Designing a minibinder against a DUF1833 domain-containing protein

This site on a DUF1833 domain-containing protein from Herbaspirillum mixes aromatic and aliphatic side chains with acidic ones and stretches of loop backbone. The chemical problem is to cover the greasy surface while leaving the neighboring polar groups either a partner or access to water.

Target sequence: MNAKADILYFIDGSEQLLVELGEWPSFHDDEVVAVLLQREAGPGTEGSSSLRLSIHVRRHEQIGLGTAQYHLKLSKNLLVHLVFKGIEELVMSDFNGQNVIHSIEIAVDAMSDTLAANVSIESSWGLKGTFRCQSIQVESMEQLPVLDGR

Starting minibinder, 94 residues: MVRVTLKTLGKTYDLEVPEENVELVKEYMGALLRSRQYEAIFAALERFLKDEKVRAFGEKVREVVEDHYGEGESAEELRQALKLLIQRIIEAAQ

Computed backbone of the complex, before any changes:
């Protein structure tokens, strides 16, 4: 299940991607370039681990569809950093030289009057995993060059 | 009518919204949650209260916000309560 409009309130900073992409993406065909697992330093230890997922997001625009001048133009080239905090039940495997996302699915529940999300990274190639977390944040989004040569 | 209960600050709040206005409520609540400080939250709440379709619900939200502020709760703790409220609405509307 992809992230739906109903879960966007849970993702801090989600408006950054909404403004840039017009919607919350499934990340289909985007690539994971880094995963950082950390034990958070701070008061207490409960909910103290985090996972930072760095995703290379590219989008193309069809130019001249239905004409002899048809081609694809790179229109978005982004490095997106997502941070998931309060990690539990982490299973993750197959990180390799290329990690192509089929989808990232997020489902929020309010069991026991506490919000949490179940996250599934479905793989087309390489990295896959599942985990539960207490919060999700778009930490940052970096614009990468959109060059005329590719 | 969608009816939800929020428990926070040792209190119980009963809120309701007509089914036809649930999507609008979710939009206003989402905008409210993009604010990270009480000052900004109060400012965003004013827009909520001006829309008659959702004003009654917004008044209950204002009560929750003012109670957290008066108890000295952090804006982040308030935001967690409001996130829980949104989730309750989503579940009740299914």
């Amino acid at each position: 299940m992809n992230a739906k409009a109903d879960i966007l309130y849970f993702i801090d900073g989600s408006e950054q991607l909404l403004v840039e992409l017009g919607e919350w993406p499934s990340f289909h065909d985007d690539e994971v370039v880094a995963v950082l697992l950390q034990r958070e330093a701070g008061p207490g230890t409960e909910g103290s681990s985090s996972l930072r997922l760095s995703i290379h997001v590219r989008r193309h625009e069809q130019i001249g569809l239905g004409t002899a001048q048809y081609h694809l133009k790179l229109s978005k080239n982004l490095l997106v950093h997502l941070v998931f905090k309060g990690i539990e039940e982490l299973v993750m495997s197959d990180f390799n030289g290329q990690n192509v996302i089929h989808s990232i699915e997020i489902a929020v529940d309010a069991m026991s009057d506490t919000l949490a999300a179940n996250v599934s990274i479905e793989s087309s190639w390489g990295l896959k995993g599942t985990f539960r977390c207490q919060s999700i944040q778009v930490e940052s989004m970096e614009q990468l060059p959109v060059l005329d040569g590719r | 009518m969608v009816r939800v209960t929020l428990k926070t600050l040792g209190k119980t709040y009963d809120l309701e919204v007509p089914e036809e206005n649930v999507e609008l409520v979710k939009e206003y609540m989402g905008a409210l949650l993009r604010s990270r400080q009480y000052e900004a939250i109060f400012a965003a709440l004013e827009r909520f209260l001006k829309d008659e379709k959702v004003r009654a619900f917004g008044e209950k939200v204002r009560e929750v916000v003012e109670d957290h502020y008066g108890e000295g709760e952090s804006a982040e703790e308030l935001r967690q309560a409001l996130k829980l409220l949104i989730q309750r609405i989503i579940e009740a509307a299914q």

All structures and binding effects described here are computed predictions, not measurements.

The binder approaches mainly with helix 4, supported by helix 1 and a loop. It meets the target's helical residues D6 and Y9, strand residues V108 and L115, and loop residues D12 and D113. Each variant is made from the running best, initially the starting design, and compared with it. Edits always refer to the binder.

Variant 1 is Q87W/I90H, both in helix 4. Binder Q87 hydrogen-bonds to target Y9 and rests against target V108 and L115, while I90 covers target D6 and Y9. The change seems to do little to predicted binding, so the starting design stays. The binder shifts, with W87 touching target D6, V108 and L115 and H90 hydrogen-bonding to target D6. Both positions lose target Y9, so gains and losses may cancel.

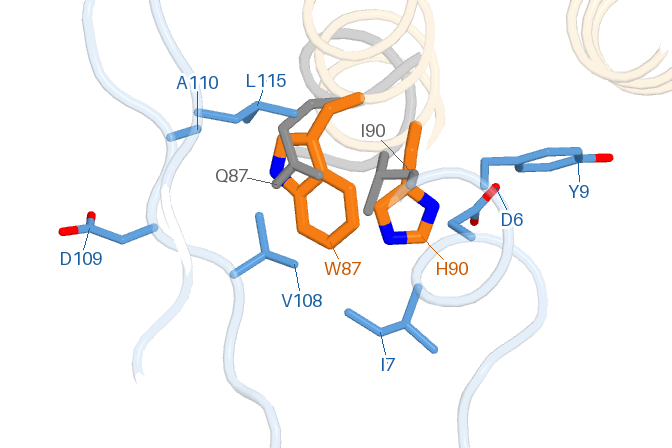
Q87W/I90H near target D6, Y9, V108 and L115, with old side chains gray, new ones orange and target residues blue. In every panel, a dashed line is a polar contact in that particular model; the text goes by what most predictions agree on, which may be fewer bonds.

Variant 2 is R36Y/R88K. The binder's loop residue R36 forms a salt bridge with target D12, and its helix 4 residue R88 forms one with target D113. With these edits, the binder is predicted to bind better, and both are carried forward. Y36 hydrogen-bonds to the backbone of target G13, while K88 keeps the existing charge pairing. The new backbone contact or the smaller cation could be responsible, but this variant cannot separate them.

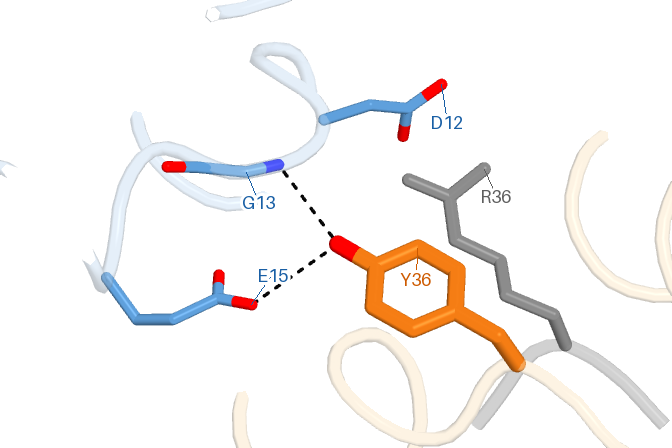
R36Y beside target D12, G13 and E15.

Variant 3 is Y36V/E91L. Binder Y36 hydrogen-bonds to the target backbone at G13, and binder E91, in helix 4, does so at target A110. Predicted affinity stands far below that of the running best. V36 has no lasting contact, L91 only grazes target A110 and M111, and the binder shifts, separating its R79 from target D12. Neither new side chain can hydrogen-bond, and losing both attachments together may loosen the fit.

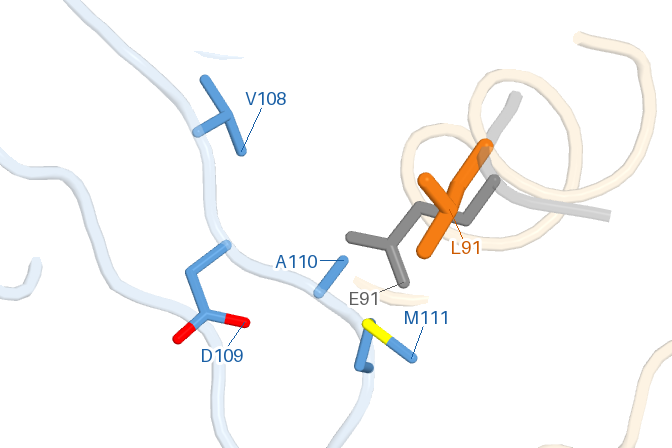
E91L beside target D109, A110 and M111.

Variant 4 is Y36R/Q87L. Binder Y36 reaches target G13, while Q87 lies against target Y9, V108, D109, A110 and L115, hydrogen-bonding to Y9 and the V108 backbone. The change seems to hurt predicted binding. R36 touches target D12 without recovering its salt bridge, and L87 meets target D6, F10 and L115. Lost hydrogen bonds may contribute, as may the broken salt bridge between binder K26 and target D6.

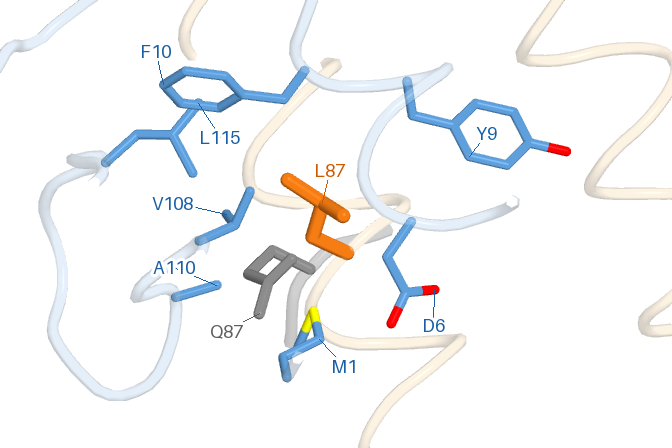
Q87L among target D6, Y9, F10, V108 and L115.

Variant 5 is L84Y, at a helix 4 leucine that leans on target D113. If this edit is made, the binder is expected to bind far worse. No reliable placement on the target emerges, so the new contacts are unknown. Since the edit stands alone, a reasonable inference is that this position lacks room for tyrosine's long, rigid side chain.

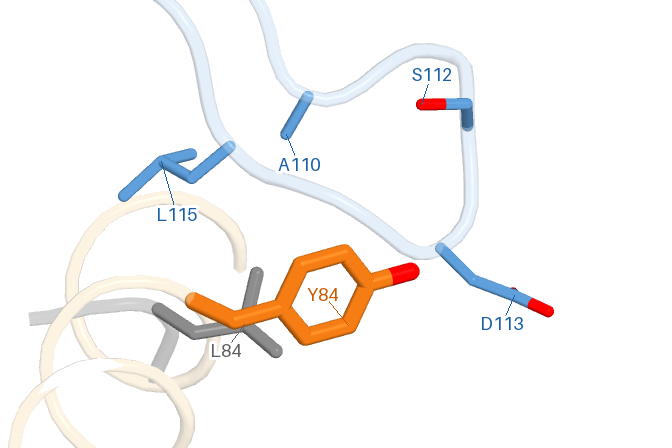
L84Y near target A110, S112, D113 and L115.

Variant 6 is K83I/Q87Y. Binder K83, in helix 4, lies along target Y9, F10 and L115 and pairs its charge with target D12; binder Q87 hydrogen-bonds to target Y9 and V108. Computed affinity falls below that of the running best. Y87 hydrogen-bonds to the target backbone at D6, I7 and F10, while I83 retains only target F10 and L115. Losing the lysine's salt bridge may outweigh the tyrosine's contacts, though either edit could be at fault.

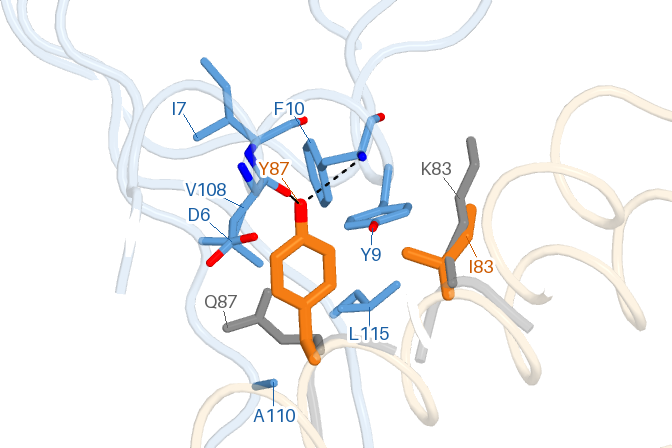
K83I/Q87Y among target D6, I7, Y9, F10 and L115.

Variant 7 is I86W/Q87H. Binder I86, in helix 4, touches target Y9, and Q87 spans from that tyrosine to the target strand around V108. In the prediction, the change appears to hurt. Both new residues contact target Y9, but H87 no longer reaches target V108, D109 or A110. Binder K26 and L33 also lose their partners, suggesting that the new rings disturb how helix 1 sits.

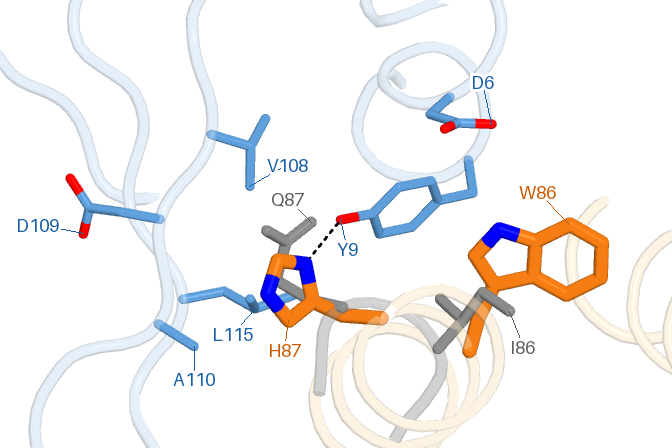
I86W/Q87H near target D6, Y9, V108 and L115.

Variant 8 is I90N/E91N. Binder I90 covers target D6 and Y9, and E91 hydrogen-bonds to the backbone of target A110. With both edits made, the binder is predicted to bind worse. The asparagines scarcely reach those partners, and binder Q87 loses its hydrogen bond to target V108. Asparagine may be too polar to replace the isoleucine and too short to replace the glutamate.

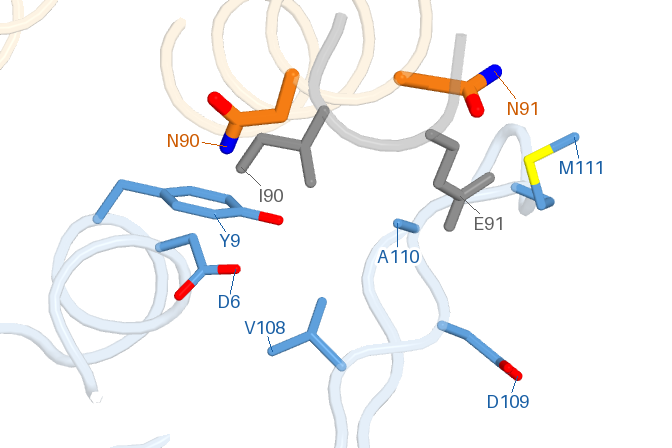
I90N/E91N near target D6, Y9, V108 and A110.

Variant 9 is R79E/I90T, in helix 4. Binder R79 forms a salt bridge with target D12, while I90 rests on target D6 and Y9. Modelled affinity stands far below that of the running best. The binder's position is too uncertain for contacts to be read. Glutamate plausibly repels target D12, and threonine offers less nonpolar surface, but their shares of the loss are unknown.

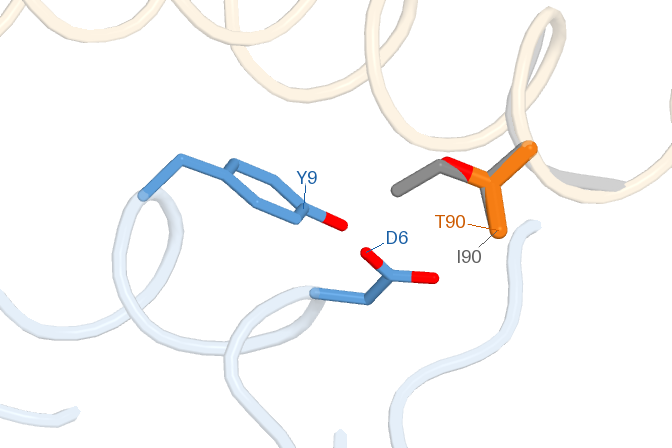
I90T near target D6 and Y9, with the variant overlaid on the earlier design's pose.

Variant 10 is K83N/I86Y. Both original residues touch target Y9, and binder K83 also reaches target F10, L115 and D12. The change seems to hurt predicted binding badly, leaving no trustworthy bound arrangement. Asparagine lacks both lysine's charge and its long hydrocarbon stem, and a ring at binder position 86 may crowd target Y9. Both readings agree with variants 6 and 7, although neither edit is isolated.

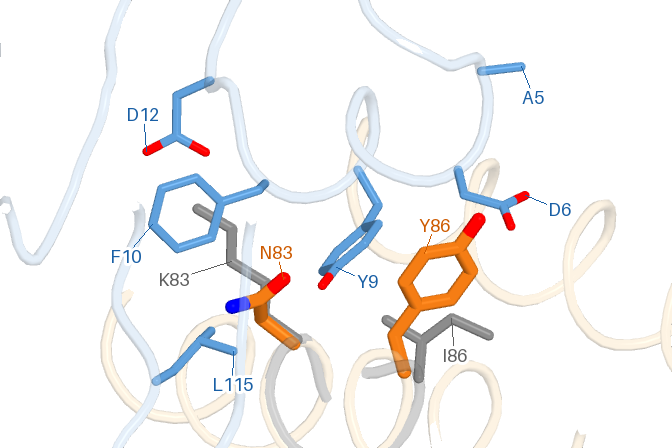
K83N/I86Y near target Y9, F10, D12 and L115, with the variant overlaid on the earlier design's pose.

Variant 11 is K26R/R79Y. Binder K26, in helix 1, pairs with target D6, and binder R79 pairs with target D12. If these edits are made, the binder is expected to bind far worse. The complex cannot be modelled with confidence. Arginine keeps the charge at position 26 but changes its shape, while tyrosine replaces the charge at 79 with a stiff ring; either might fit poorly.

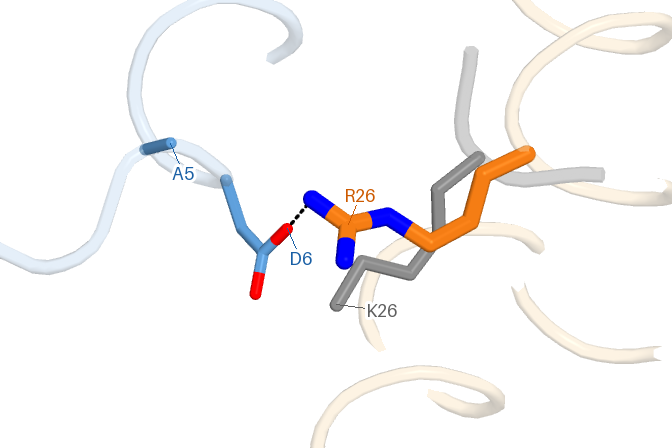
K26R beside target A5 and D6.

Variant 12 is Q87S, replacing the glutamine that contacts target Y9, V108, D109, A110 and L115. Predicted affinity lies far below that of the running best. S87 still touches and hydrogen-bonds to target Y9 but reaches none of the others, and binder K88 loses its salt bridge to target D113. The hydrogen bond alone appears insufficient; this position probably needs enough bulk to reach the target's strands.

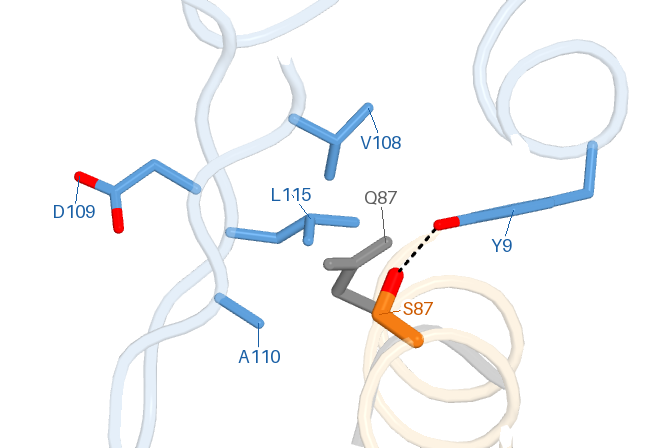
Q87S among target Y9, V108, A110 and L115.

Variant 13 is Q87F, at the same glutamine, which hydrogen-bonds to the target's Y9 and V108 backbone. The change seems to help predicted binding, and it joins R36Y/R88K in the running best. F87 nestles among target D6, Y9, F10, V108 and L115, while binder K26 and K83 gain backbone hydrogen bonds with target Y9 and F10, respectively. Filling this largely hydrophobic space apparently outweighs glutamine's hydrogen bonds. The earlier rings here differed in size or polarity and came with other edits, which may explain why they brought no gain.

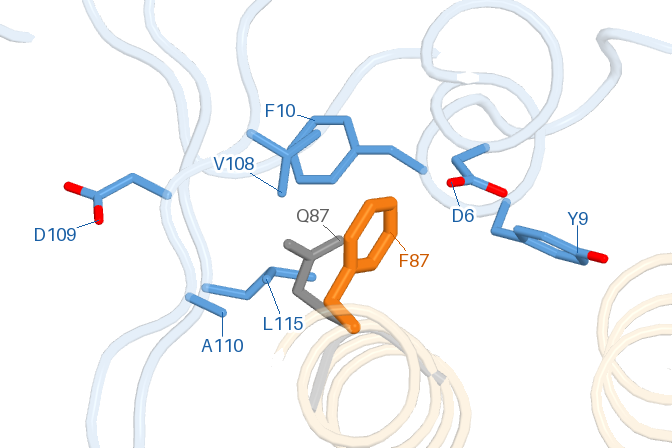
Q87F among target D6, Y9, F10, V108 and L115.

Variant 14 is Y36K/I86V. Binder Y36 now touches target D12 as well as bonding to the target's G13 backbone, and I86 contacts target Y9. With these edits, the binder is predicted to bind about equally well, and neither is kept. V86 still meets target Y9, but K36 finds no stable partner and binder R79 loses its salt bridge. Those contacts around target D12 seem dispensable in this design.

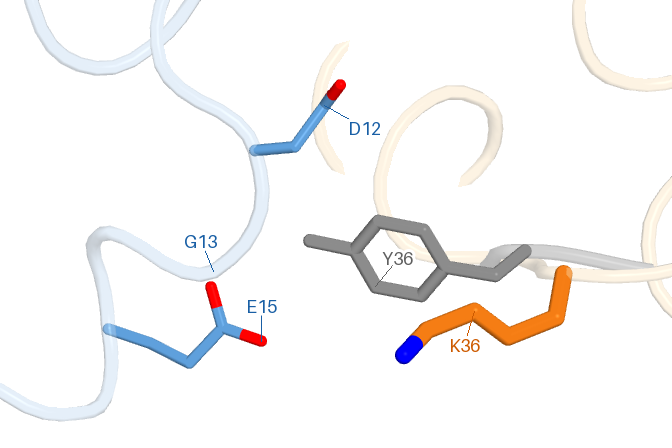
Y36K near target D12, G13 and E15.

Variant 15 is I86V alone, shortening a side chain that rests on target Y9. Computed affinity stands about level with that of the running best, which is retained. Valine preserves the contact, so isoleucine's extra carbon appears unimportant. This also suggests that I86V is not masking a cost of Y36K in variant 14.

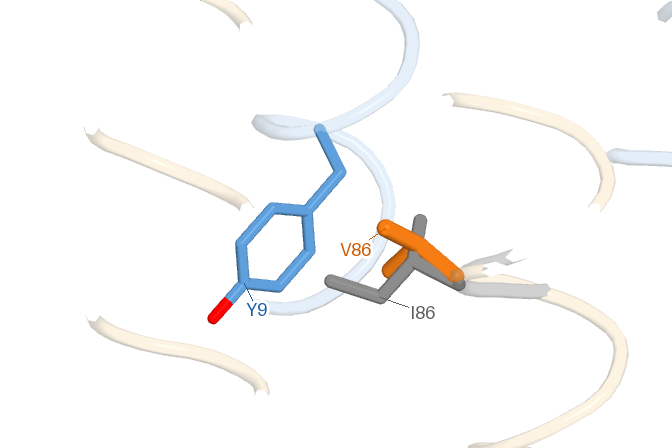
I86V beside target Y9.

Variant 16 is Y36K/F42Y. Binder Y36 contacts target D12 and G13, whereas F42, in helix 2, has no persistent contact with the target. The change seems to leave predicted binding much as it was, and it is not kept. Neither new residue engages the target steadily, and binder R79 again parts from target D12. With F87 present, the binder apparently does not need tyrosine at 36.

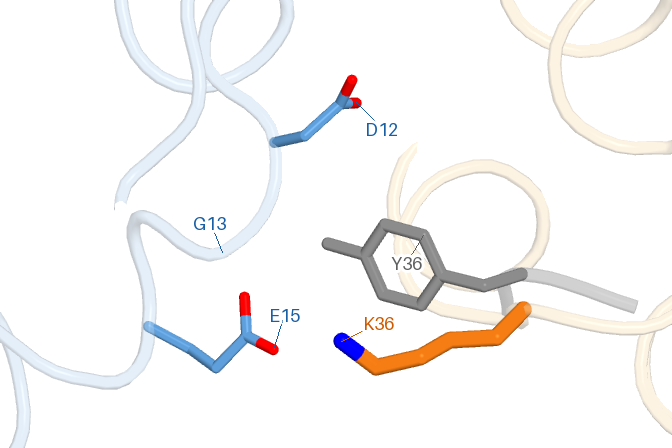
Y36K alongside target D12, G13 and E15.

The overall best is variant 13, which carries R36Y/Q87F/R88K. It is predicted to bind far better than the starting design, and its interface is modelled with confidence.

Final sequence: MVRVTLKTLGKTYDLEVPEENVELVKEYMGALLRSYQYEAIFAALERFLKDEKVRAFGEKVREVVEDHYGEGESAEELRQALKLLIFKIIEAAQ

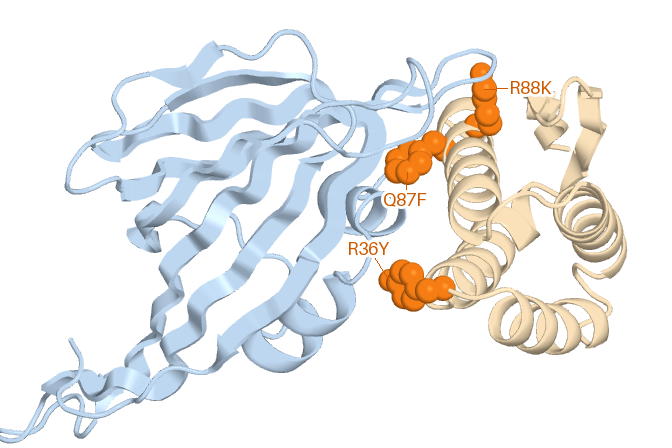
The final complex, with the target pale blue, the binder pale orange and the R36Y/Q87F/R88K side chains as orange spheres.

The predictions favor a hydrophobic center on helix 4, bordered by positive charge. The clearest preference is for phenylalanine at binder position 87, spanning target Y9, F10, V108 and L115. Around it they favor aliphatic side chains: leucine at 84, isoleucine or valine at 86 and, less certainly, isoleucine at 90. Binder K26 faces target D6, and binder K83 and R79 face target D12, although support for these charges comes from paired edits and R79's salt bridge can lapse without evident cost. R36Y/R88K helps as a pair, yet position 36 also accepts lysine in the final design.

The predictions argue most directly against serine at binder position 87 and tyrosine at 84. Paired edits further caution against large rings at 86, removing the positive charge at 79 or 83, small polar residues at 90, and replacing E91 with leucine or asparagine.